Changes to a minibinder against YhbS

The target is the putative N-acetyltransferase YhbS from Sphingobacterium.

Target sequence: MEVRSAKLSDGPAIMNLVDQLGYPAELNTVENRLSILLSNRDIIVLVATVDERVVGWIQANYSISLETDYGVEIIGLVVDDKIRGHGVGAALIREAVAWARKKEAGFLRVRCNVVRTGSHLFYLKNDFTLCKEQKVFDRVL

Starting binder sequence: GLTIELFEERFRDDMPVILEYLKQFGINEEEFREMYGTMTPEEQERFAELMEGILEDGNNSAIPEFNPLQNKLIARWRAEKAAQ

Predicted starting complex, target first:
């Protein structure tokens, strides 16, 4: 099992993994987004591979703030349902931590839906701590 | 079913994480053992299976089933405790 930077040719595999989350996507959409993400030095997209097959991915964003330490936020983390016991999620997190340290970020953060508390077990196991709960307000444009 | 002793042995290395997680619901170790004892054998097996998948790799497909199961188990235990 290997973790590496994503490349545009990973688009179909990334699309299939996003679909497992219940967010079906078109290949053109995923490829366009991936192209934009890969060109941004403040974004990292990593894939995990087993026998050269992509079995997981993580996206993390580096952000700058006027008020707080600069940080990295995990935007998405997906591991293939069929790949168990290989530590793929932990390996993806470990490499995101390494990247965050290279950016000299003060923290690595993930936001979890409060009704999907099961994911909290995974992040607690991977050295995250619960720090706060927030309400999210959208304005449609 | 999976007895509490077998559960604690199966998850020995993860018990500190599990107990920290349970604090979010106001449940300590003794209360967890009480709640576990109210589970059917089928519930014990399924709870352990789903928890293992989540702890291993963040198994996203287990979470939609795990949360309703857990919420049901917690609510049922609290109702039984309040009726005592």
């Amino acid at each position: 099992m290997e973790v590496r930077s994503a490349k545009l040719s990973d688009g179909p595999a990334i699309m299939n993994l996003v679909d497992q989350l219940g967010y079906p996507a078109e290949l053109n959409t995923v490829e366009n987004r991936l192209s934009i993400l890969l060109s941004n030095r403040d974004i990292i997209v990593l894939v995990a591979t087993v026998d050269e097959r992509v079995v997981g991915w993580i996206q993390a964003n580096y952000s700058i703030s006027l008020e707080t330490d600069y940080g990295v936020e995990i935007i998405g983390l997906v591991v293939d349902d069929k790949i168990r016991g290989h530590g793929v999620g932990a390996a993806l997190i470990r490499e995101a931590v390494a990247w965050a340290r290279k950016k000299e970020a003060g923290f690595l953060r993930v936001r979890c839906n409060v009704v999907r508390t099961g994911s909290h077990l995974f992040y607690l196991k991977n050295d995250f701590t619960l720090c706060k709960e927030q309400k999210v307000f959208d304005r449609v444009l | 079913g999976l007895t509490i002793e077998l559960f604690e042995e199966r998850f020995r290395d993860d018990m500190p994480v599990i107990l920290e997680y349970l604090k979010q619901f106001g449940i300590n170790e003794e209360e967890f053992r009480e709640m576990y004892g109210t589970m059917t054998p089928e519930e014990q097996e399924r709870f352990a299976e789903l928890m293992e998948g989540i702890l291993e790799d963040g198994n996203n497909s287990a979470i939609p089933e795990f949360n309703p199961l857990q919420n049901k188990l917690i609510a049922r235990w609290r109702a039984e405790k309040a009726a005592q």

Every structure and outcome here is predicted, and none comes from measurement.

Step 1. Problem: Is the binder likely to gain or lose affinity with I to W at position 18, D to L at 57 and S to R at 61? Solution: Likely to lose affinity, so the starting design remains the running best. L57 lies against target V79, D81 and R84, but lacks aspartate's hydrogen bonds to the target's loop backbone at G85, G87 and V88. R61 trades target D81 for Y23 and nears the target's like-charged R116, while W18 rests on target L121. The lost loop bonds and the repulsion may both contribute.

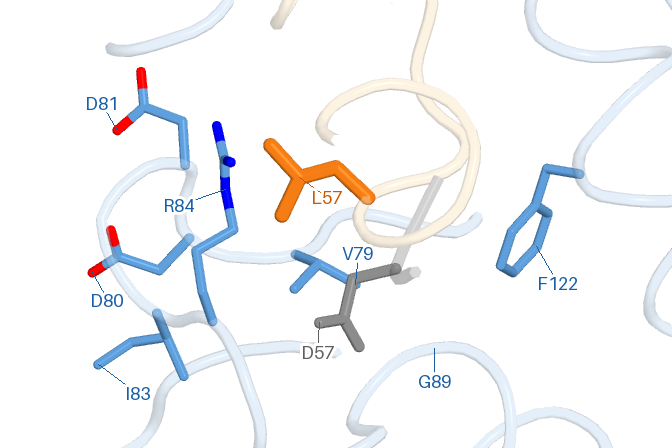
D to L at binder position 57 near target V79, D81 and R84, with the old side chain gray, the new one orange and target residues blue. Dashes in these pictures mark polar contacts in a single prediction; the text counts only contacts that most of the models share.

Step 2. Problem: Is predicted binding preserved with E to P at position 20? Solution: No, it is greatly reduced, and the change is dropped. E20, in the binder's first helix, leans on target L124. Proline loses that contact, and binder D14 stops packing against target K125. Lacking a backbone NH, proline probably disturbs the helix.

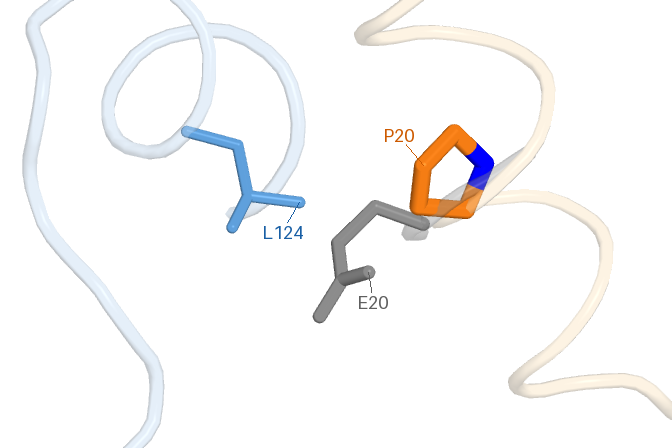
E to P at binder position 20, beside target L124.

Step 3. Problem: Is Y to R at position 21 expected to weaken or strengthen association? Solution: It is expected to weaken it sharply, so tyrosine stays. From the first helix, Y21 hydrogen bonds to target T117 and nestles against H120, L121 and L124. The arginine variant cannot be placed reliably on the target, perhaps because a flexible, charged side chain suits this largely nonpolar patch poorly.

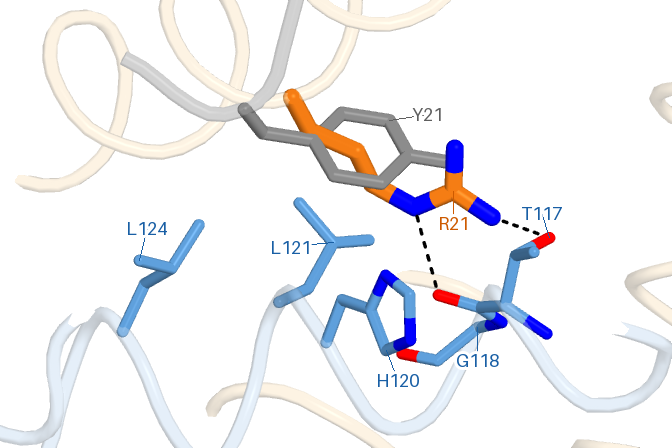
Y to R at binder position 21, with target T117, H120, L121 and L124.

Step 4. Problem: Are M to V at position 51 and L to S at 55 likely to harm binding? Solution: Yes, likely very harmful, and neither is kept. Both original residues, in the binder's third helix, cover target L121, and L55 also reaches target K125. No dependable bound structure emerges for the variant. Shorter side chains plausibly remove hydrophobic cover, though the two effects cannot be separated.

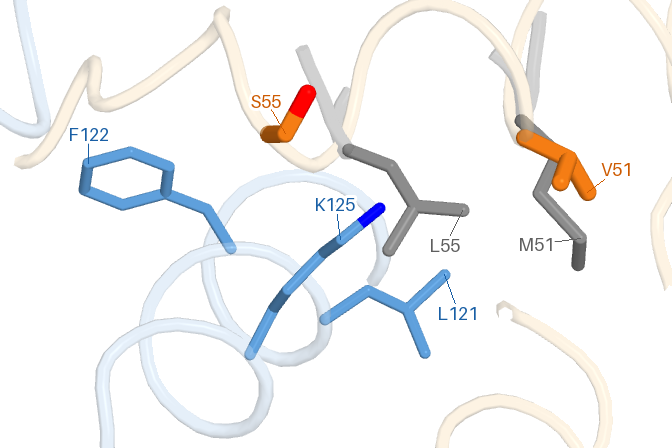
M to V at binder position 51 and L to S at 55, with target L121, F122 and K125.

Step 5. Problem: Is Q to F at position 24, with N to L at 67, favourable or unfavourable for binding? Solution: Unfavourable in the prediction, and both are discarded. F24 gains contact with target L124 but loses a hydrogen bond to target H120. L67, in the fourth helix, merely touches target V115, where asparagine hydrogen bonds to V115, T117 and G118. Binder Y21 and Q70 also lose their bonds to T117, suggesting that added packing cannot replace this polar network.

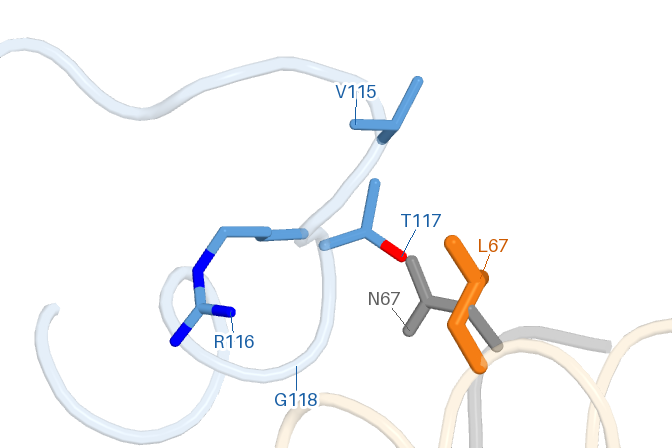
N to L at binder position 67, with target V115 through G118.

Step 6. Problem: Is affinity likely to rise or fall with N to Q at position 60 and P to D at 64? Solution: Likely to rise, and this becomes the running best. D64 forms a salt bridge with target R116, which proline only grazes, while Q60 keeps the contact with target L21. The charge pair and the removal of proline from the fourth helix are plausible causes, but neither change is tested alone.

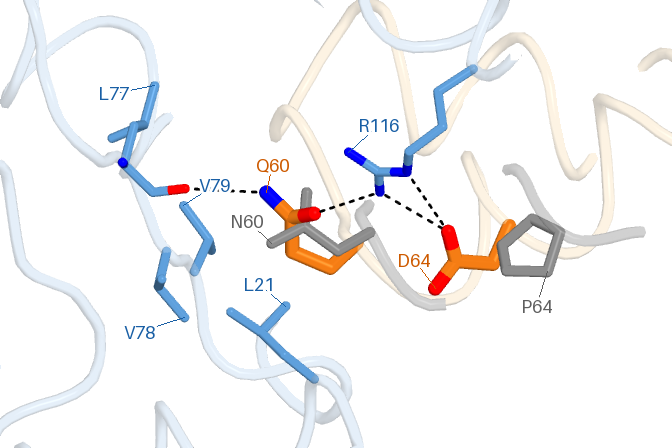
N to Q at binder position 60 and P to D at 64, with target L21 and R116.

Step 7. Problem: Is predicted binding preserved with N to D at position 67? Solution: Preserved and improved in the model, so D67 joins the running best. It keeps hydrogen bonds to target T117 and G118 and loses the one to V115, while binder Q24 gains contact with T117. A carboxylate probably suits these backbone NH groups and the target's nearby positive R116 better than an amide does.

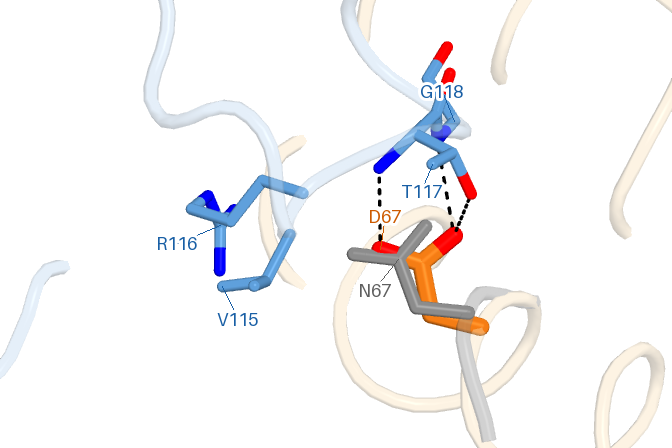
N to D at binder position 67, with target R116, T117 and G118.

Step 8. Problem: Does K to A at position 23 weaken or strengthen the modelled association? Solution: It does neither, and the running best stands. Neither side chain at this first-helix position steadily touches the target, which probably explains the tolerance.

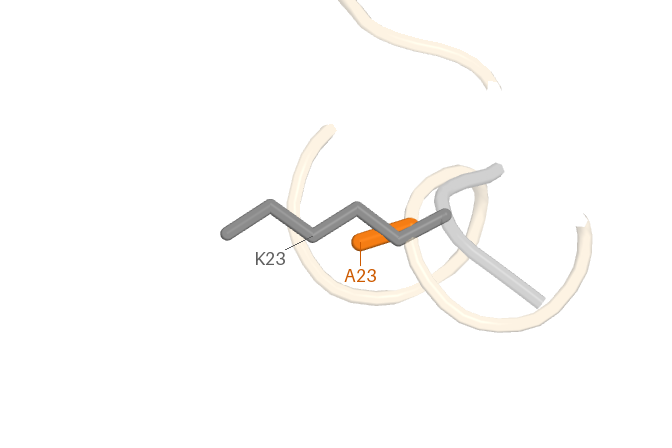
K to A at binder position 23, with no target residue near enough to draw.

Step 9. Problem: Is F to R at position 66 likely to harm binding? Solution: Yes, likely very harmful, so F66 stays. In the running best this fourth-helix residue only brushes target G118, and arginine likewise skims G118 and L121. Those contacts do not explain so large a loss. Binder Q24 and Q70 lose interactions with target T117, hinting at an indirect structural effect.

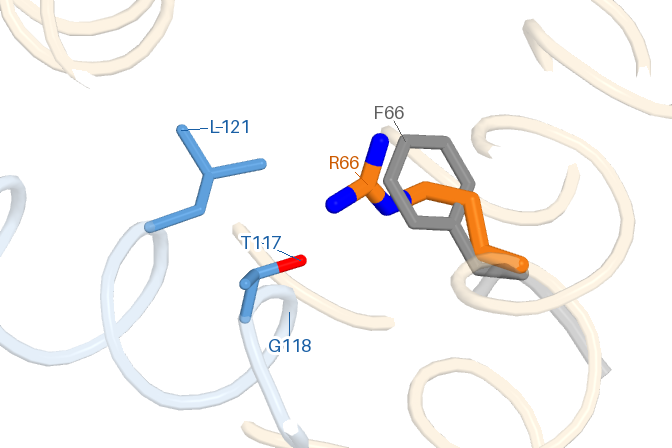
F to R at binder position 66, with target T117, G118 and L121.

Step 10. Problem: Is E to D at position 56, with S to A at 61, favourable or unfavourable? Solution: Neither; predicted binding holds, and the pair is not adopted. Either acid at 56 only grazes the target loop around G85. A61 touches target D81 without the earlier hydrogen bond. New bonds from binder N59 and Q60 to the target backbone may compensate.

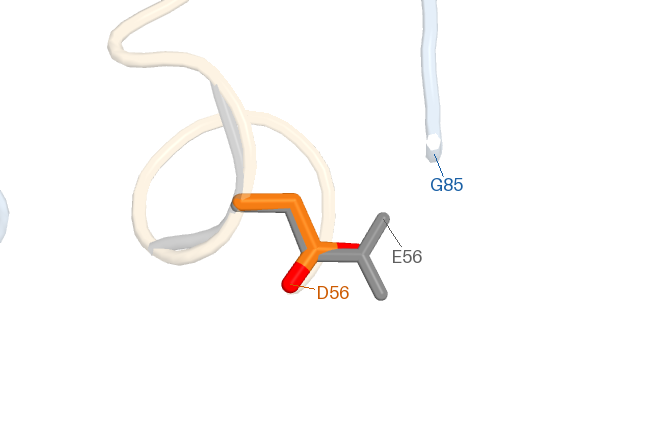
E to D at binder position 56, beside target G85.

Step 11. Problem: Is the binder likely to gain or lose affinity with D to E at position 67? Solution: Likely to lose affinity, so D67 remains. Glutamate rests on target V115 and gives up the hydrogen bonds to T117 and G118. The charge is unchanged, so the extra methylene probably carries the carboxylate out of position.

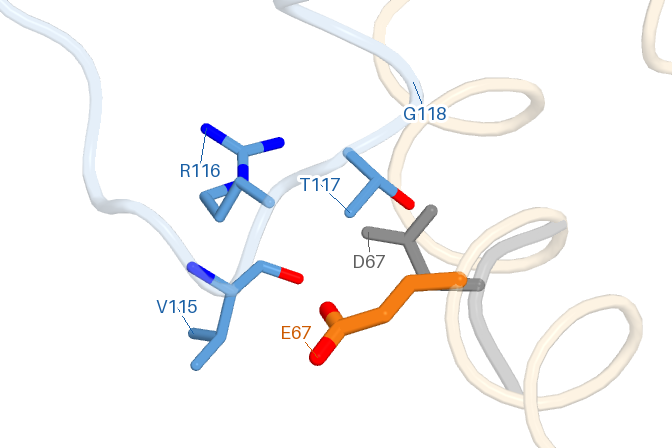
D to E at binder position 67, with target V115 through G118.

Step 12. Problem: Is predicted binding preserved with Q to S at position 60? Solution: Yes, essentially preserved, and the running best is unchanged. Serine still touches target L21 and swaps a hydrogen bond to target R116 for one to the backbone of V79, apparently an even trade.

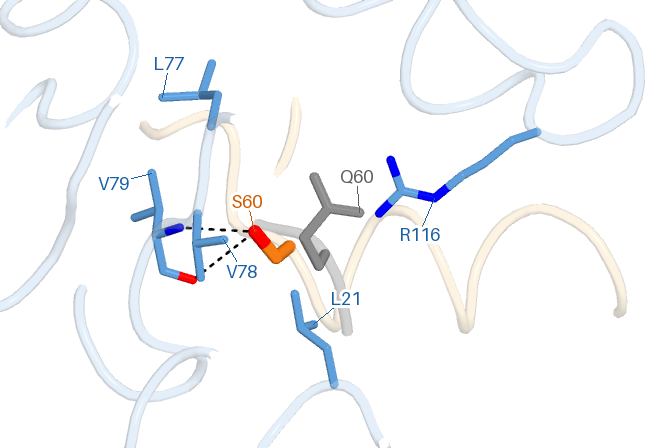
Q to S at binder position 60, with target L21, V79 and R116.

Step 13. Problem: Do V to G at position 17 and Q to H at 24 weaken or strengthen association? Solution: They are predicted to weaken it greatly and are dropped. Glycine loses valine's packing against target L124 and K125, and H24 loses the hydrogen bond to target H120. Glycine may also loosen the first helix, but each change's share is unknown.

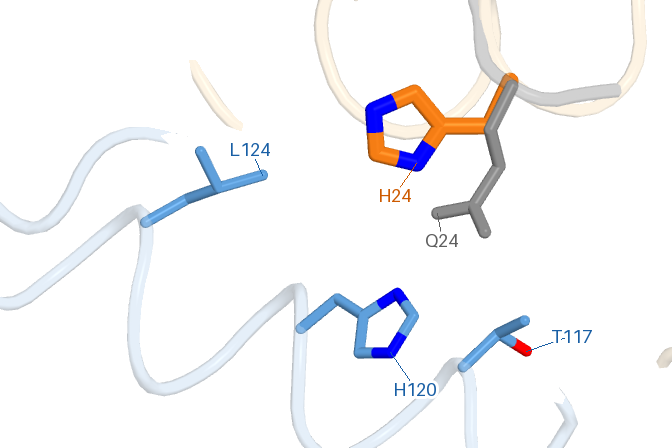
Q to H at binder position 24, with target T117, H120 and L124.

Step 14. Problem: Are Y to W at position 21 and Q to E at 60 likely to harm binding? Solution: No, likely neutral, and they are not carried forward. W21 covers the same target residues as tyrosine and hydrogen bonds to the backbone of target T117, so another aromatic ring seems to fit. E60 keeps target L21 and forms a salt bridge with R116, without net benefit for the pair.

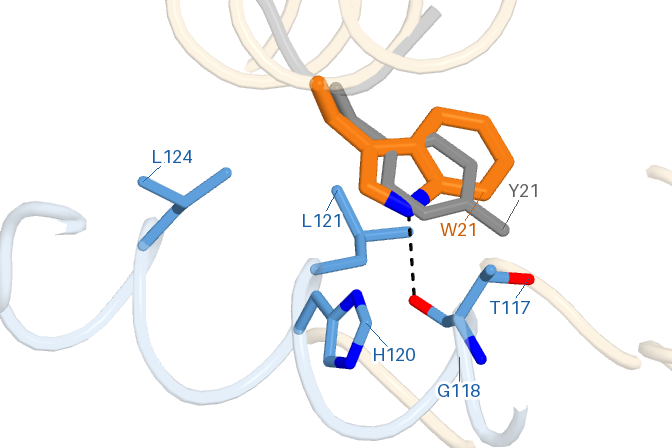
Y to W at binder position 21, with target T117, H120, L121 and L124.

Step 15. Problem: Is L to D at position 55 favourable or unfavourable for binding? Solution: Strongly unfavourable in the prediction, so L55 stays. Aspartate gains a salt bridge with target K125 but abandons target L121. Nonpolar cover of L121 appears to be worth much more than this charge pair.

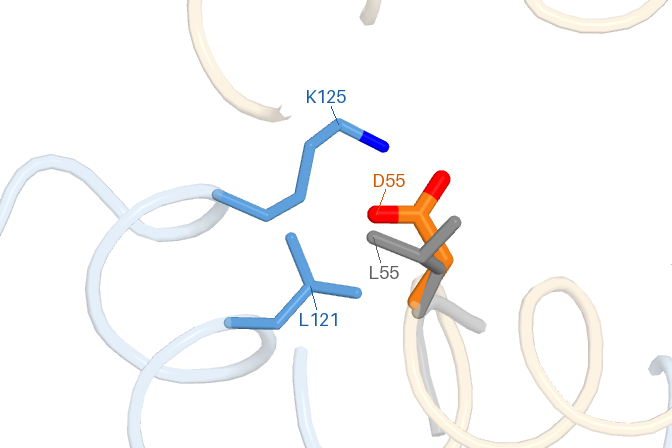
L to D at binder position 55, with target L121 and K125.

Step 16. Problem: Is affinity likely to rise or fall with F to L at position 32, G to S at 53 and Q to N at 60? Solution: Likely to rise, and all three enter the running best. S53, in the third helix, lies against target R84 and hydrogen bonds to it, where glycine hardly reaches. N60 still meets target L21 and R116, and position 32, in the second helix, has no steady target contact before or after. The R84 bond is a plausible but unisolated cause.

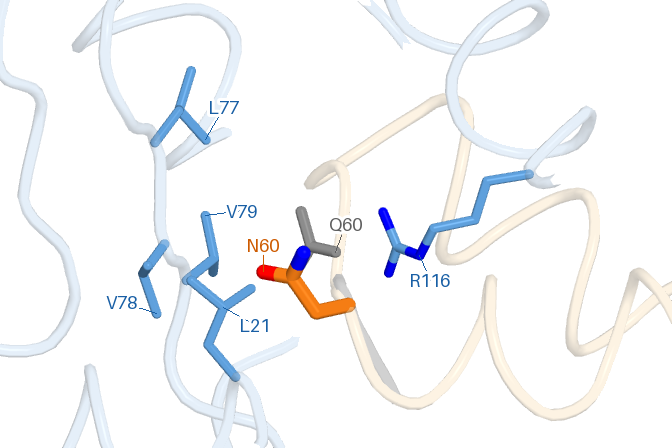
Q to N at binder position 60, with target L21 and R116.

Step 17. Problem: Is predicted binding preserved with Y to V at position 21 and Q to E at 24? Solution: Yes, essentially preserved, and the running best stands. V21 loses target T117 and L124 but still touches H120 and L121, and E24 keeps the hydrogen bond to target H120. Binder V17 gains contact with L121. Nonpolar packing at 21 may therefore matter more than the ring or its hydroxyl.

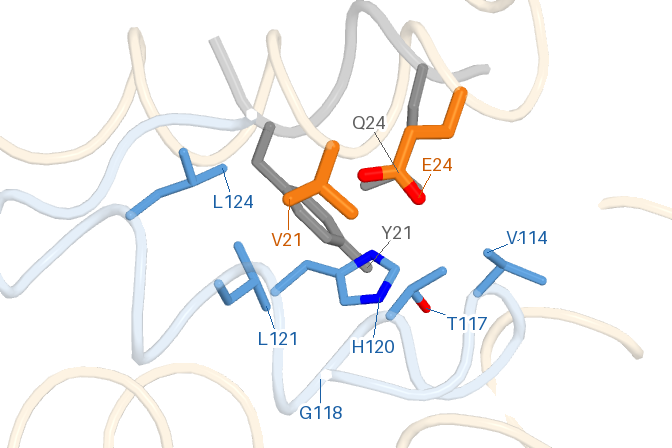
Y to V at binder position 21 and Q to E at 24, with target T117, H120 and L121.

The overall best design comes from step 16 and is predicted to bind far better than the start, with a confidently modelled interface. It carries F to L at 32, G to S at 53, P to D at 64 and N to D at 67, with position 60 back to N.

Final binder sequence: GLTIELFEERFRDDMPVILEYLKQFGINEEELREMYGTMTPEEQERFAELMESILEDGNNSAIDEFDPLQNKLIARWRAEKAAQ

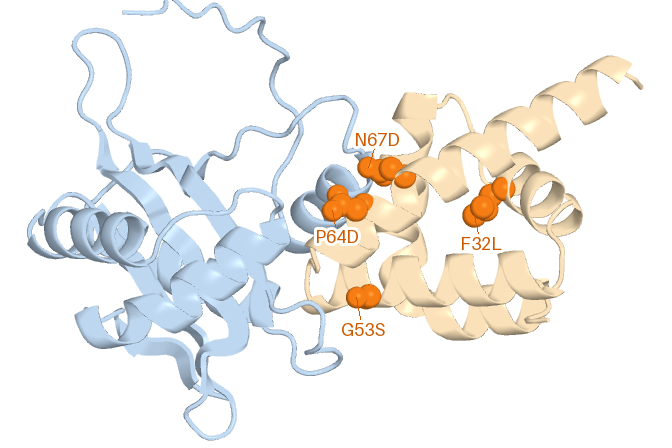
The final complex, with the target pale blue, the binder pale orange and side chains that differ from the start as orange spheres.

The predictions favour nonpolar cover of the target helix around L121, L124 and K125, supplied by binder V17, Y21, M51 and L55. Position 21 also accepts W or V in the combinations tried. Around that patch they favour well-placed polar groups on the binder: D67 at target T117 and G118, D64 opposite target R116, D57 on the target loop at G85, S53 beside target R84, and Q or E at 24 bonding to target H120. Of these, only D67 is tested alone. Binder positions 23 and 60 look tolerant.

The predictions argue against R at binder positions 21 or 66, D at 55, P at 20 and a longer acid at 67. Combined changes also caution against G at 17, smaller side chains at 51 and 55, and L in place of the hydrogen-bonding residues at 57 and 67.